# Interface changes in a minibinder against a phosphomevalonate dehydratase small subunit-like protein

The target was a phosphomevalonate dehydratase small subunit-like domain-containing protein from Burkholderiales.

Target sequence: MNRDLPVLRALRSLPDKVVGEALVSNDAISMRYDVDASTGKVVRPSHDLYGQSISGKVLIFKNTKGGVATGWALLNLKSRGTAPIALVCDTTNPVFVQGAALAGLPIMDGFRESPRSAVRTGDVVELDGISGELKVLRRGAGGQ

Starting binder sequence: RRRRRRREEEYEDEDEDEDEDEEEDDEPLVRIIEKQMKIGAKLMKEGGFMSPSAFARYLDWITDYVKTNFSEKIYERFKKFVPELRRMP

Predicted complex (target, then binder):
Amino acid sequence: MNRDLPVLRALRSLPDKVVGEALVSNDAISMRYDVDASTGKVVRPSHDLYGQSISGKVLIFKNTKGGVATGWALLNLKSRGTAPIALVCDTTNPVFVQGAALAGLPIMDGFRESPRSAVRTGDVVELDGISGELKVLRRGAGGQ
Amino acid sequence: RRRRRRREEEYEDEDEDEDEDEEEDDEPLVRIIEKQMKIGAKLMKEGGFMSPSAFARYLDWITDYVKTNFSEKIYERFKKFVPELRRMP
């Protein structure tokens, strides 16, 4: 059923296109300090994704924190096979965007409607980094 | 925090957190960003980016970010730097 499923558009995005399961956080994240590179799990106890893996997810979160290291940490996650498949941010920074680009991961920011409130963890989403469209294809867990 | 954890939680934490993210000054950060962009452009030239459109969008994104978040002098310097990156196939 797709009668009222959200469709959002980012102001800025990097290609390409992916379909995957959303993982939504209302917190900032440091790819270096909050995430265990070998598992993709969030290891900072105060983070709202603590204990969950970002690996293979369309990760939707507030913003990156930290400096240069967070972009290189993203590339390290990619090389280990534990990175998200796409990134959706309220805001981001040039170094993180560079990391996403080098890792071949689409990244979006600049939405008019907050993706963190429109998309739920477990939703299956289509992220088209060429057009900037983020579309919920199917609601996830919680039964329909 | 290690106050509650008497086991050897020293591994995970404070030394790593302290070094990299604590060196934040806008001037050094901007210079580091420029260095990182040059490194990234070399990697992209060597086949890092699979799409010319991704590279163009990345440069546009970063240019807009610098214009918005840094001084006009930094932005004007940055604008001169960007065309060199675009010419790297």

All structures and binding outcomes were computed predictions, not measurements.

## 1. Positions 10, 61 and 89

The binder received leucine in place of Glu10, phenylalanine in place of Trp61 and isoleucine in place of Pro89. Only Trp61, on helix 4, had steadily touched the target, at Arg12, Pro94, Val97 and Asp109. The predicted outcome was improved engagement, and this variant became the baseline. Phe61 left target Pro94 and added Ser13, Leu14 and Ile107. The smaller ring may have fitted better, although its effect was not isolated.

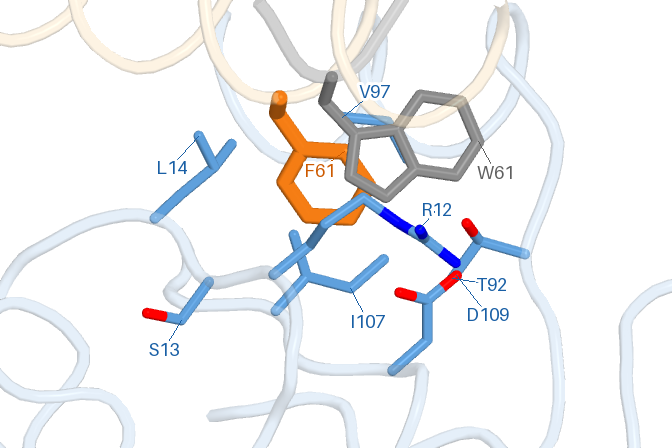
Phenylalanine (orange) in place of Trp61 (gray), with target residues including Arg12, Leu14, Val97 and Ile107 (blue). Throughout, dashed lines are the polar contacts of just the one model drawn; some don't hold up in repeat predictions, and the text doesn't count them.

## 2. Positions 33, 50 and 62

This variant had valine in place of Ile33, tyrosine in place of Met50 and valine in place of Ile62. Both isoleucines had touched target Pro94, Ile62 also Val97, and the loop methionine Ala101 and Leu102. The changes left predicted affinity as it was and were not kept. In a shifted pose, both valines held target Pro94, while Tyr50 met Ala101 and Gly104, suggesting some tolerance of size.

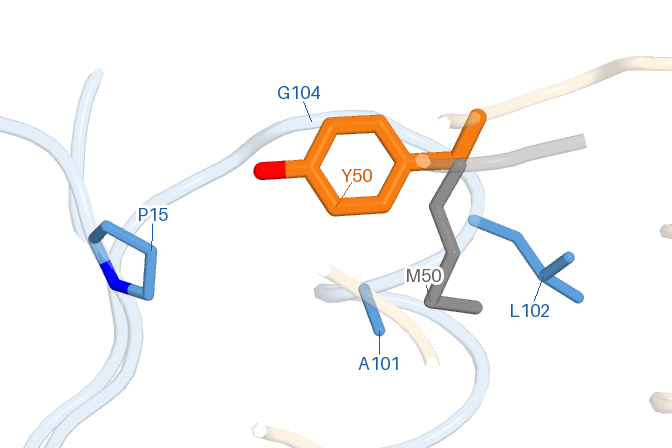
Tyrosine in place of Met50, near target Ala101, Leu102 and Gly104.

## 3. Positions 50, 57 and 65

The changes were phenylalanine in place of both Met50 and Tyr65, and glutamate in place of Arg57. From helix 4, Arg57 had hydrogen-bonded to the target backbone at Ser13, Gly129 and Ile130, while Tyr65 lay against Arg12, Asn93 and Pro94. The computed verdict was much worse binding, and the baseline stood. No reliable pose emerged, plausibly because glutamate cannot donate arginine's hydrogen bonds, though the other changes may have contributed.

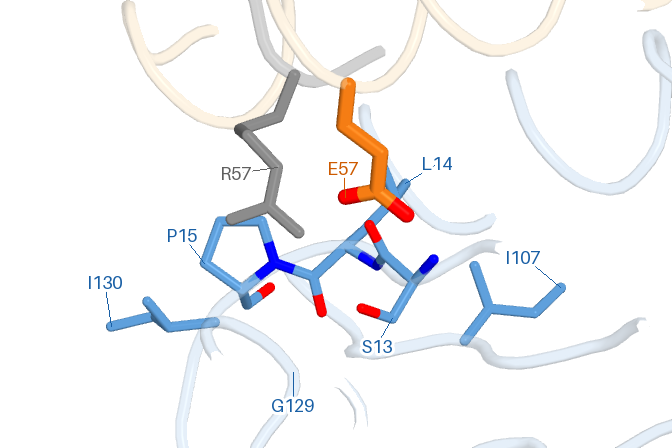
Glutamate in place of Arg57, overlaid on the earlier pose near target Ser13, Gly129 and Ile130.

## 4. Position 54

The sole change was lysine in place of Ala54, a helix 4 residue without steady target contact in the baseline. Predicted binding was better than the baseline's, and the change was kept. Lys54 formed a salt bridge with target Asp16, so its reach and positive charge probably supplied the gain.

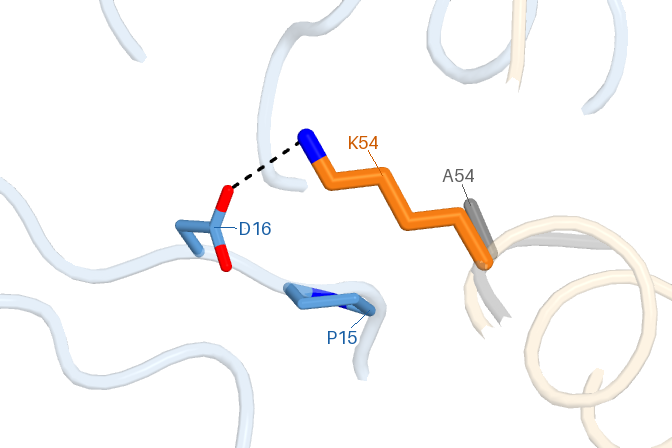
Lysine in place of Ala54, near target Pro15 and Asp16.

## 5. Positions 37, 43 and 61

This variant had asparagine in place of Met37, tryptophan in place of Leu43 and serine in place of Phe61. On helix 3, Met37 had grazed target Gln98 and Leu43 had rested on Trp72; Phe61 had occupied the target patch around Leu14, Val97 and Ile107. With these changes, the modelled complex was far weaker, and they were discarded. The binder could not be placed reliably, possibly because small, polar serine left that hydrophobic patch uncovered.

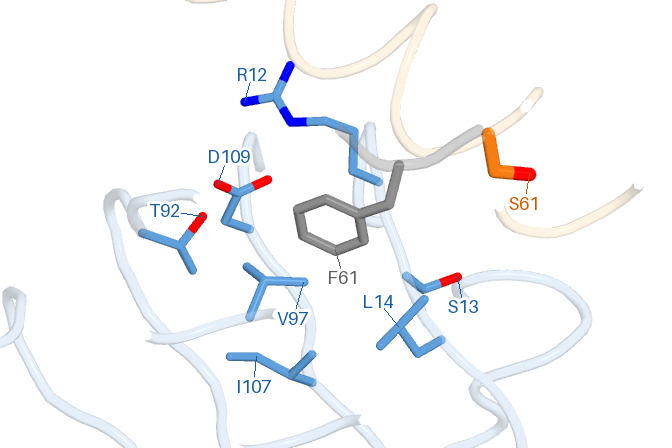
Serine in place of Phe61, overlaid on the earlier pose near target Leu14, Val97 and Ile107.

## 6. Positions 18, 24, 58 and 68

The binder received tyrosine in place of Glu18, asparagine in place of Glu24, leucine in place of Tyr58 and glutamine in place of Thr68. Neither glutamate had made steady contact. Tyr58 had touched target Val97, Gln98 and Ala101, and Thr68 had hydrogen-bonded to target Arg12. The predicted outcome was no change, and the baseline stayed. The pose shifted, and Gln68 preserved the bond. Leu58 lost a hydrogen bond to target Gln98 but reached Leu14, perhaps an even trade.

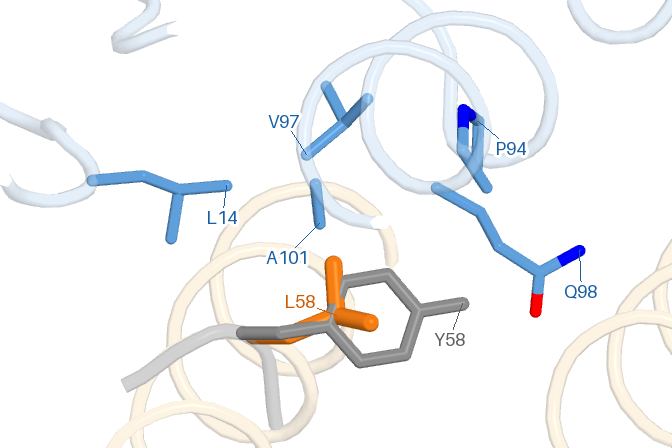
Leucine in place of Tyr58, near target Leu14, Val97, Gln98 and Ala101.

## 7. Position 57

Glutamate in place of Arg57 was tested alone. Besides bonding to the target backbone, the arginine had bonded to the Ser13 side chain and touched Pro15 and Ile130. The change greatly weakened predicted affinity and was dropped. No dependable pose remained, consistent with backbone carbonyls favoring a positive donor over a carboxylate.

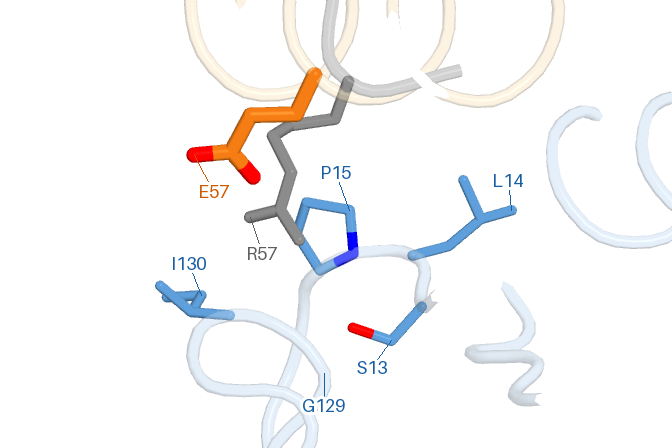
Glutamate in place of Arg57, near target Ser13, Pro15, Gly129 and Ile130.

## 8. Positions 18, 21, 33 and 61

The changes were aspartate in place of Glu18, isoleucine in place of Asp21, arginine in place of Ile33 and proline in place of Phe61. Only Ile33 and Phe61 had steadily engaged the target, at Pro94 and the hydrophobic patch respectively. The computed verdict was much worse binding, and none was kept. The complex had no trustworthy arrangement. Proline may have disrupted helix 4, and arginine may have suited a nonpolar contact poorly.

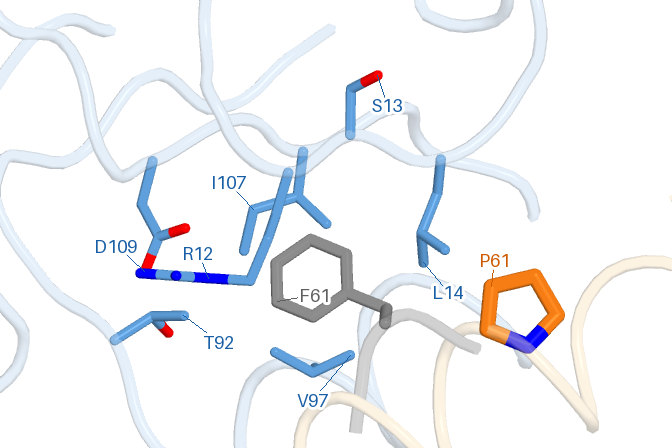
Proline in place of Phe61, near target Leu14, Val97 and Ile107.

## 9. Position 13

The binder received serine in place of its own Asp13, a loop residue lacking steady contact. Predicted binding was on par with the baseline, which was retained. The pose moved, separating Tyr65 from target Arg12 and breaking the Lys54 bridge to target Asp16. That bridge therefore appeared dispensable in this pose.

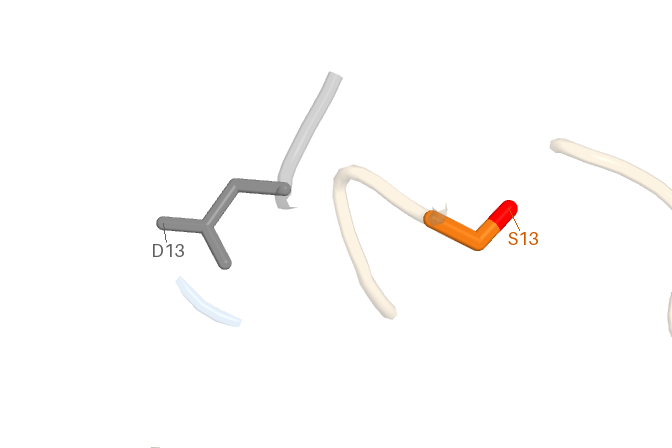
Serine in place of Asp13, with the old binder overlaid on the new pose and no target residue nearby.

## 10. Position 61

This variant had only leucine in place of Phe61, whose ring had spanned target Arg12, Ser13, Leu14, Val97, Ile107 and Asp109. With leucine introduced, the modelled complex was far weaker, so Phe61 stayed. No reliable pose was found. Hydrophobicity alone seemed insufficient, and the site probably required a broad, flat ring.

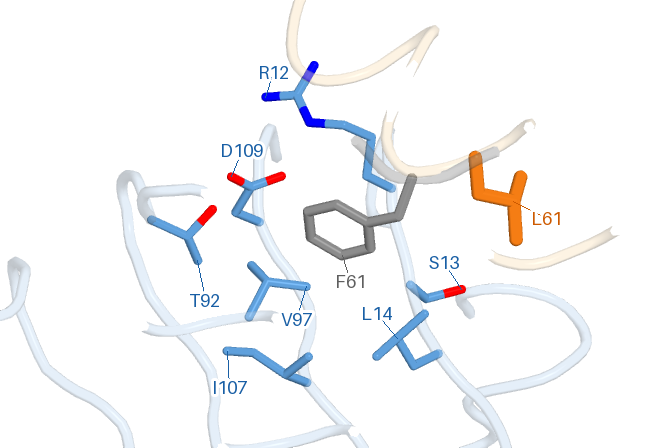
Leucine in place of Phe61, overlaid on the earlier pose near target Arg12, Leu14, Val97 and Ile107.

## 11. Positions 21, 54 and 64

The changes were asparagine in place of Asp21, histidine in place of Lys54 and glutamate in place of Asp64. Asp21 had lacked steady contact, whereas Lys54 and Asp64 had formed salt bridges with target Asp16 and Arg12. The predicted outcome was a loss of engagement, and the baseline stood. In a shifted pose, His54 touched target Pro15 and hydrogen-bonded to Asp16, while Glu64 merely rested against Arg12. Losing both bridges, and a Tyr65 bond to target Thr92, may explain the decline.

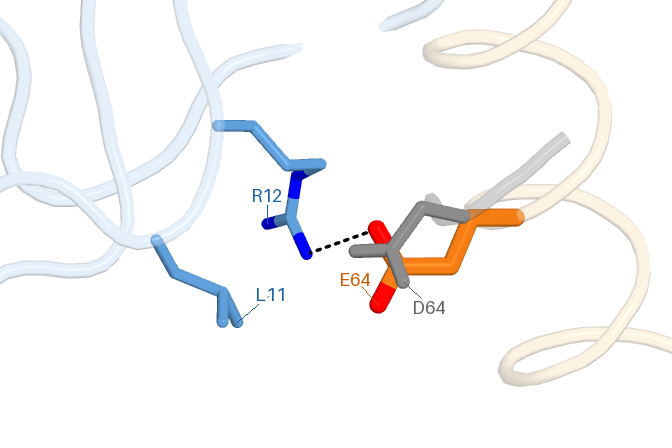
Glutamate in place of Asp64, near target Leu11 and Arg12.

## 12. Positions 18, 44 and 64

The binder received glutamine in place of Glu18 and tryptophan in place of both Met44 and Asp64. Glu18 had no steady partner, Met44 had touched target Leu102, and Asp64 had paired with target Arg12. The changes sharply weakened predicted affinity and were discarded. No credible pose resulted, and either bulky ring could have crowded the interface.

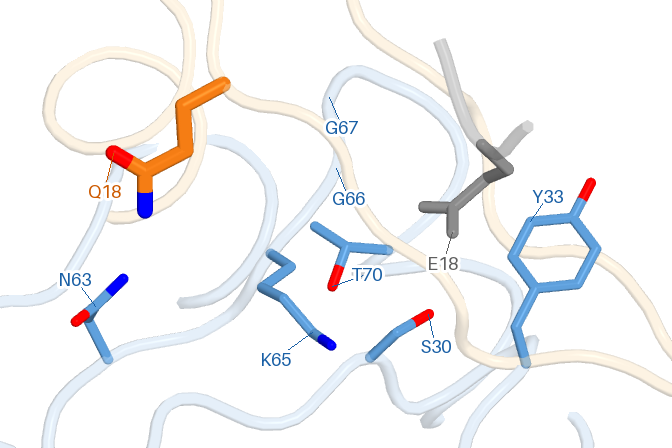
Glutamine in place of Glu18, overlaid on the earlier pose near target Asn63, Lys65 and Gly67.

## 13. Positions 6, 12, 64 and 65

This variant had leucine in place of Arg6, glycine in place of Glu12, serine in place of Asp64 and phenylalanine in place of Tyr65. The first two had lacked steady contacts; the others had engaged target Arg12, with Tyr65 also on Thr92, Asn93 and Pro94. The computed verdict was improved binding, and all four were kept.

The pose shifted, Ser64 hydrogen-bonded to target Arg12, and Phe65 retained most of the packing. Leu6 and Gly12 grazed the target, while binder Glu9 gained hydrogen bonds to target Asn63 and Gly67. Recruiting helix 1 may have outweighed the lost salt bridge.

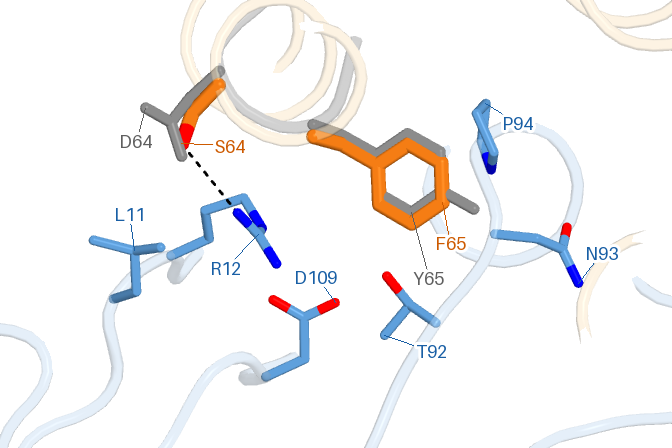
Phenylalanine in place of Tyr65 and serine in place of Asp64, near target Arg12, Thr92 and Pro94.

## 14. Positions 11, 62 and 68

The changes were methionine in place of Tyr11, valine in place of Ile62 and glutamate in place of Thr68. Tyr11 had brushed target Gly67, Ile62 had touched Pro94 and Val97, and Thr68 had bonded to Arg12. Predicted binding exceeded the baseline's, and the variant replaced it. Glu68 formed a salt bridge with target Arg12, and binder Gln36 gained contacts with target Val68 and Trp72. As Met11 and Val62 added no contacts, charge pairing was a plausible but unisolated cause.

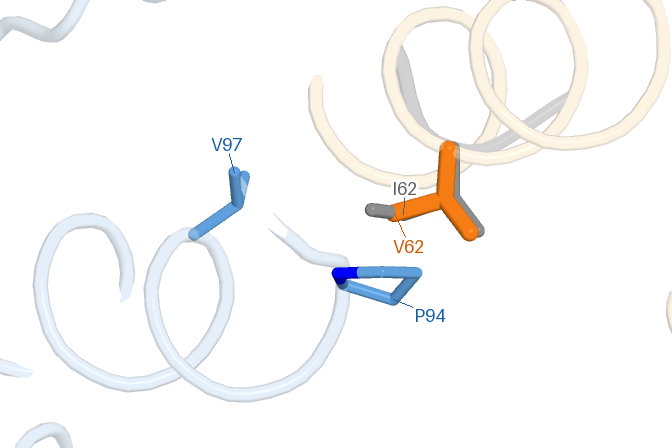
Valine in place of Ile62, near target Pro94 and Val97.

## 15. Positions 40, 43, 64 and 65

The binder received leucine in place of Gly40, alanine in place of Leu43, aspartate in place of Ser64 and tryptophan in place of Phe65. Gly40 had skimmed target Trp72, Gln98 and Leu102, Leu43 had touched Trp72, and the other two had contacted Arg12. With these changes, the modelled complex was about as tight, and none was kept. Leu40 met target Gln98 and Leu102, Asp64 paired with Arg12, and Trp65 bonded to Thr92. Helix 3 lost contacts with target Trp72, possibly cancelling those gains.

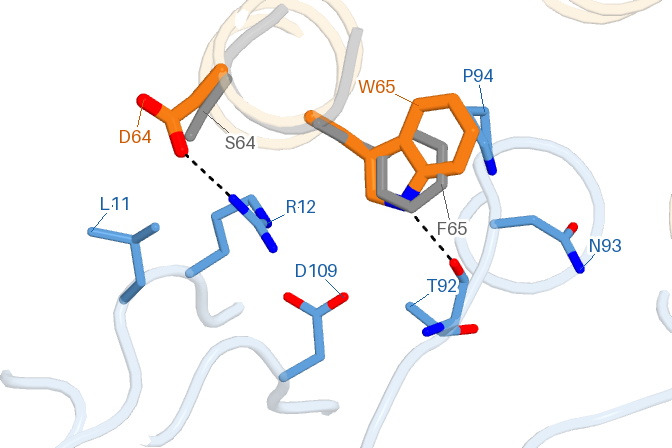
Tryptophan in place of Phe65 and aspartate in place of Ser64, near target Arg12, Thr92 and Pro94.

## 16. Positions 20, 41 and 57

This variant had leucine in place of Glu20 and phenylalanine in place of both Ala41 and Arg57. Only Arg57 had steadily engaged the target, chiefly through hydrogen bonds. The predicted outcome was a loss, and the baseline stayed. Phe57 lay against target Pro15 and Ile130 but could not donate hydrogen bonds, a likely cause alongside lost helix 3 contacts with target Val68 and Trp72.

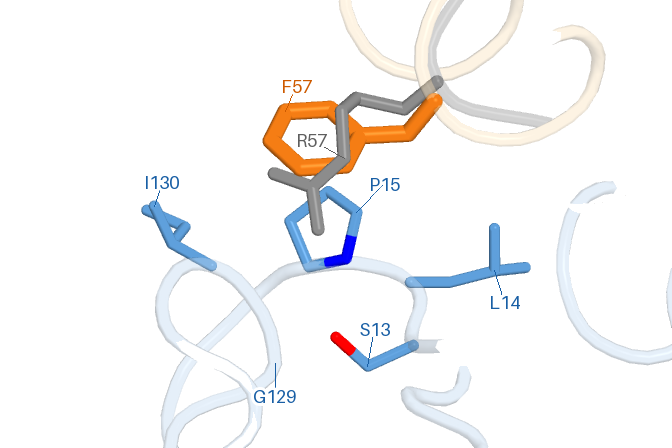
Phenylalanine in place of Arg57, near target Ser13, Pro15 and Ile130.

## 17. Positions 32, 58 and 65

The changes were valine in place of Ile32, phenylalanine in place of Tyr58 and leucine in place of Phe65. Ile32 had grazed target Val68, Tyr58 had hydrogen-bonded to Gln98, and Phe65 had touched Arg12, Thr92, Asn93 and Pro94. The changes improved predicted affinity and were kept. The hydrogen bond disappeared but packing persisted, and binder Lys54, Phe61 and Val62 gained target Pro15, Thr92 and Val97 respectively. Smaller side chains may have let helix 4 settle closer.

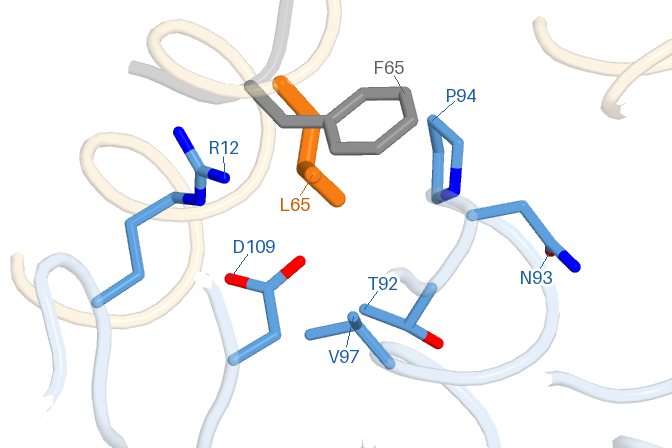
Leucine in place of Phe65, near target Arg12, Thr92, Asn93 and Pro94.

## Final design and target preferences

Variant 17 was the overall best, with a confidently modelled interface and far better predicted binding than the start. It combined the changes of variants 1, 4, 13, 14 and 17.

Final binder sequence: RRRRRLREELMGDEDEDEDEDEEEDDEPLVRVIEKQMKIGAKLMKEGGFMSPSKFARFLDFVTSLVKENFSEKIYERFKKFVPELRRMI

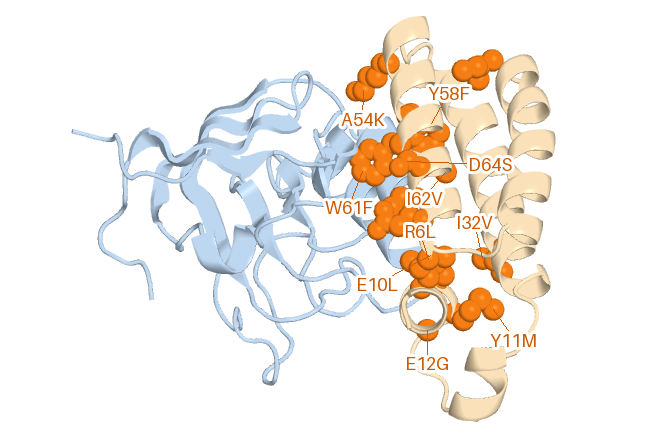
The final complex, with the target pale blue, the binder pale orange and side chains differing from the start as orange spheres.

The predictions favored two anchors on binder helix 4: an aromatic ring at 61, phenylalanine in the best design, against target Leu14, Val97 and Ile107, and arginine at 57, donating hydrogen bonds to the target backbone. Around them, they favored moderately sized hydrophobic residues at 58, 62 and 65, lysine at 54 near target Pro15 and Asp16, and serine or aspartate at 64 with glutamate at 68, facing target Arg12.

On helix 3, Gln36 and the nonpolar Ile33, Ile39, Leu43 and Met44 covered target Trp72, Pro94 and Leu102. On helix 1, Arg5 and Glu9 hydrogen-bonded to target Thr91 and Asn63, while Leu6 and Leu10 rested on Asn93.

The predictions most clearly disfavored glutamate at 57 and a nonaromatic residue at 61. Phenylalanine at 57 and glutamate or tryptophan at 64 also appeared unfavorable, though only in combination with other changes.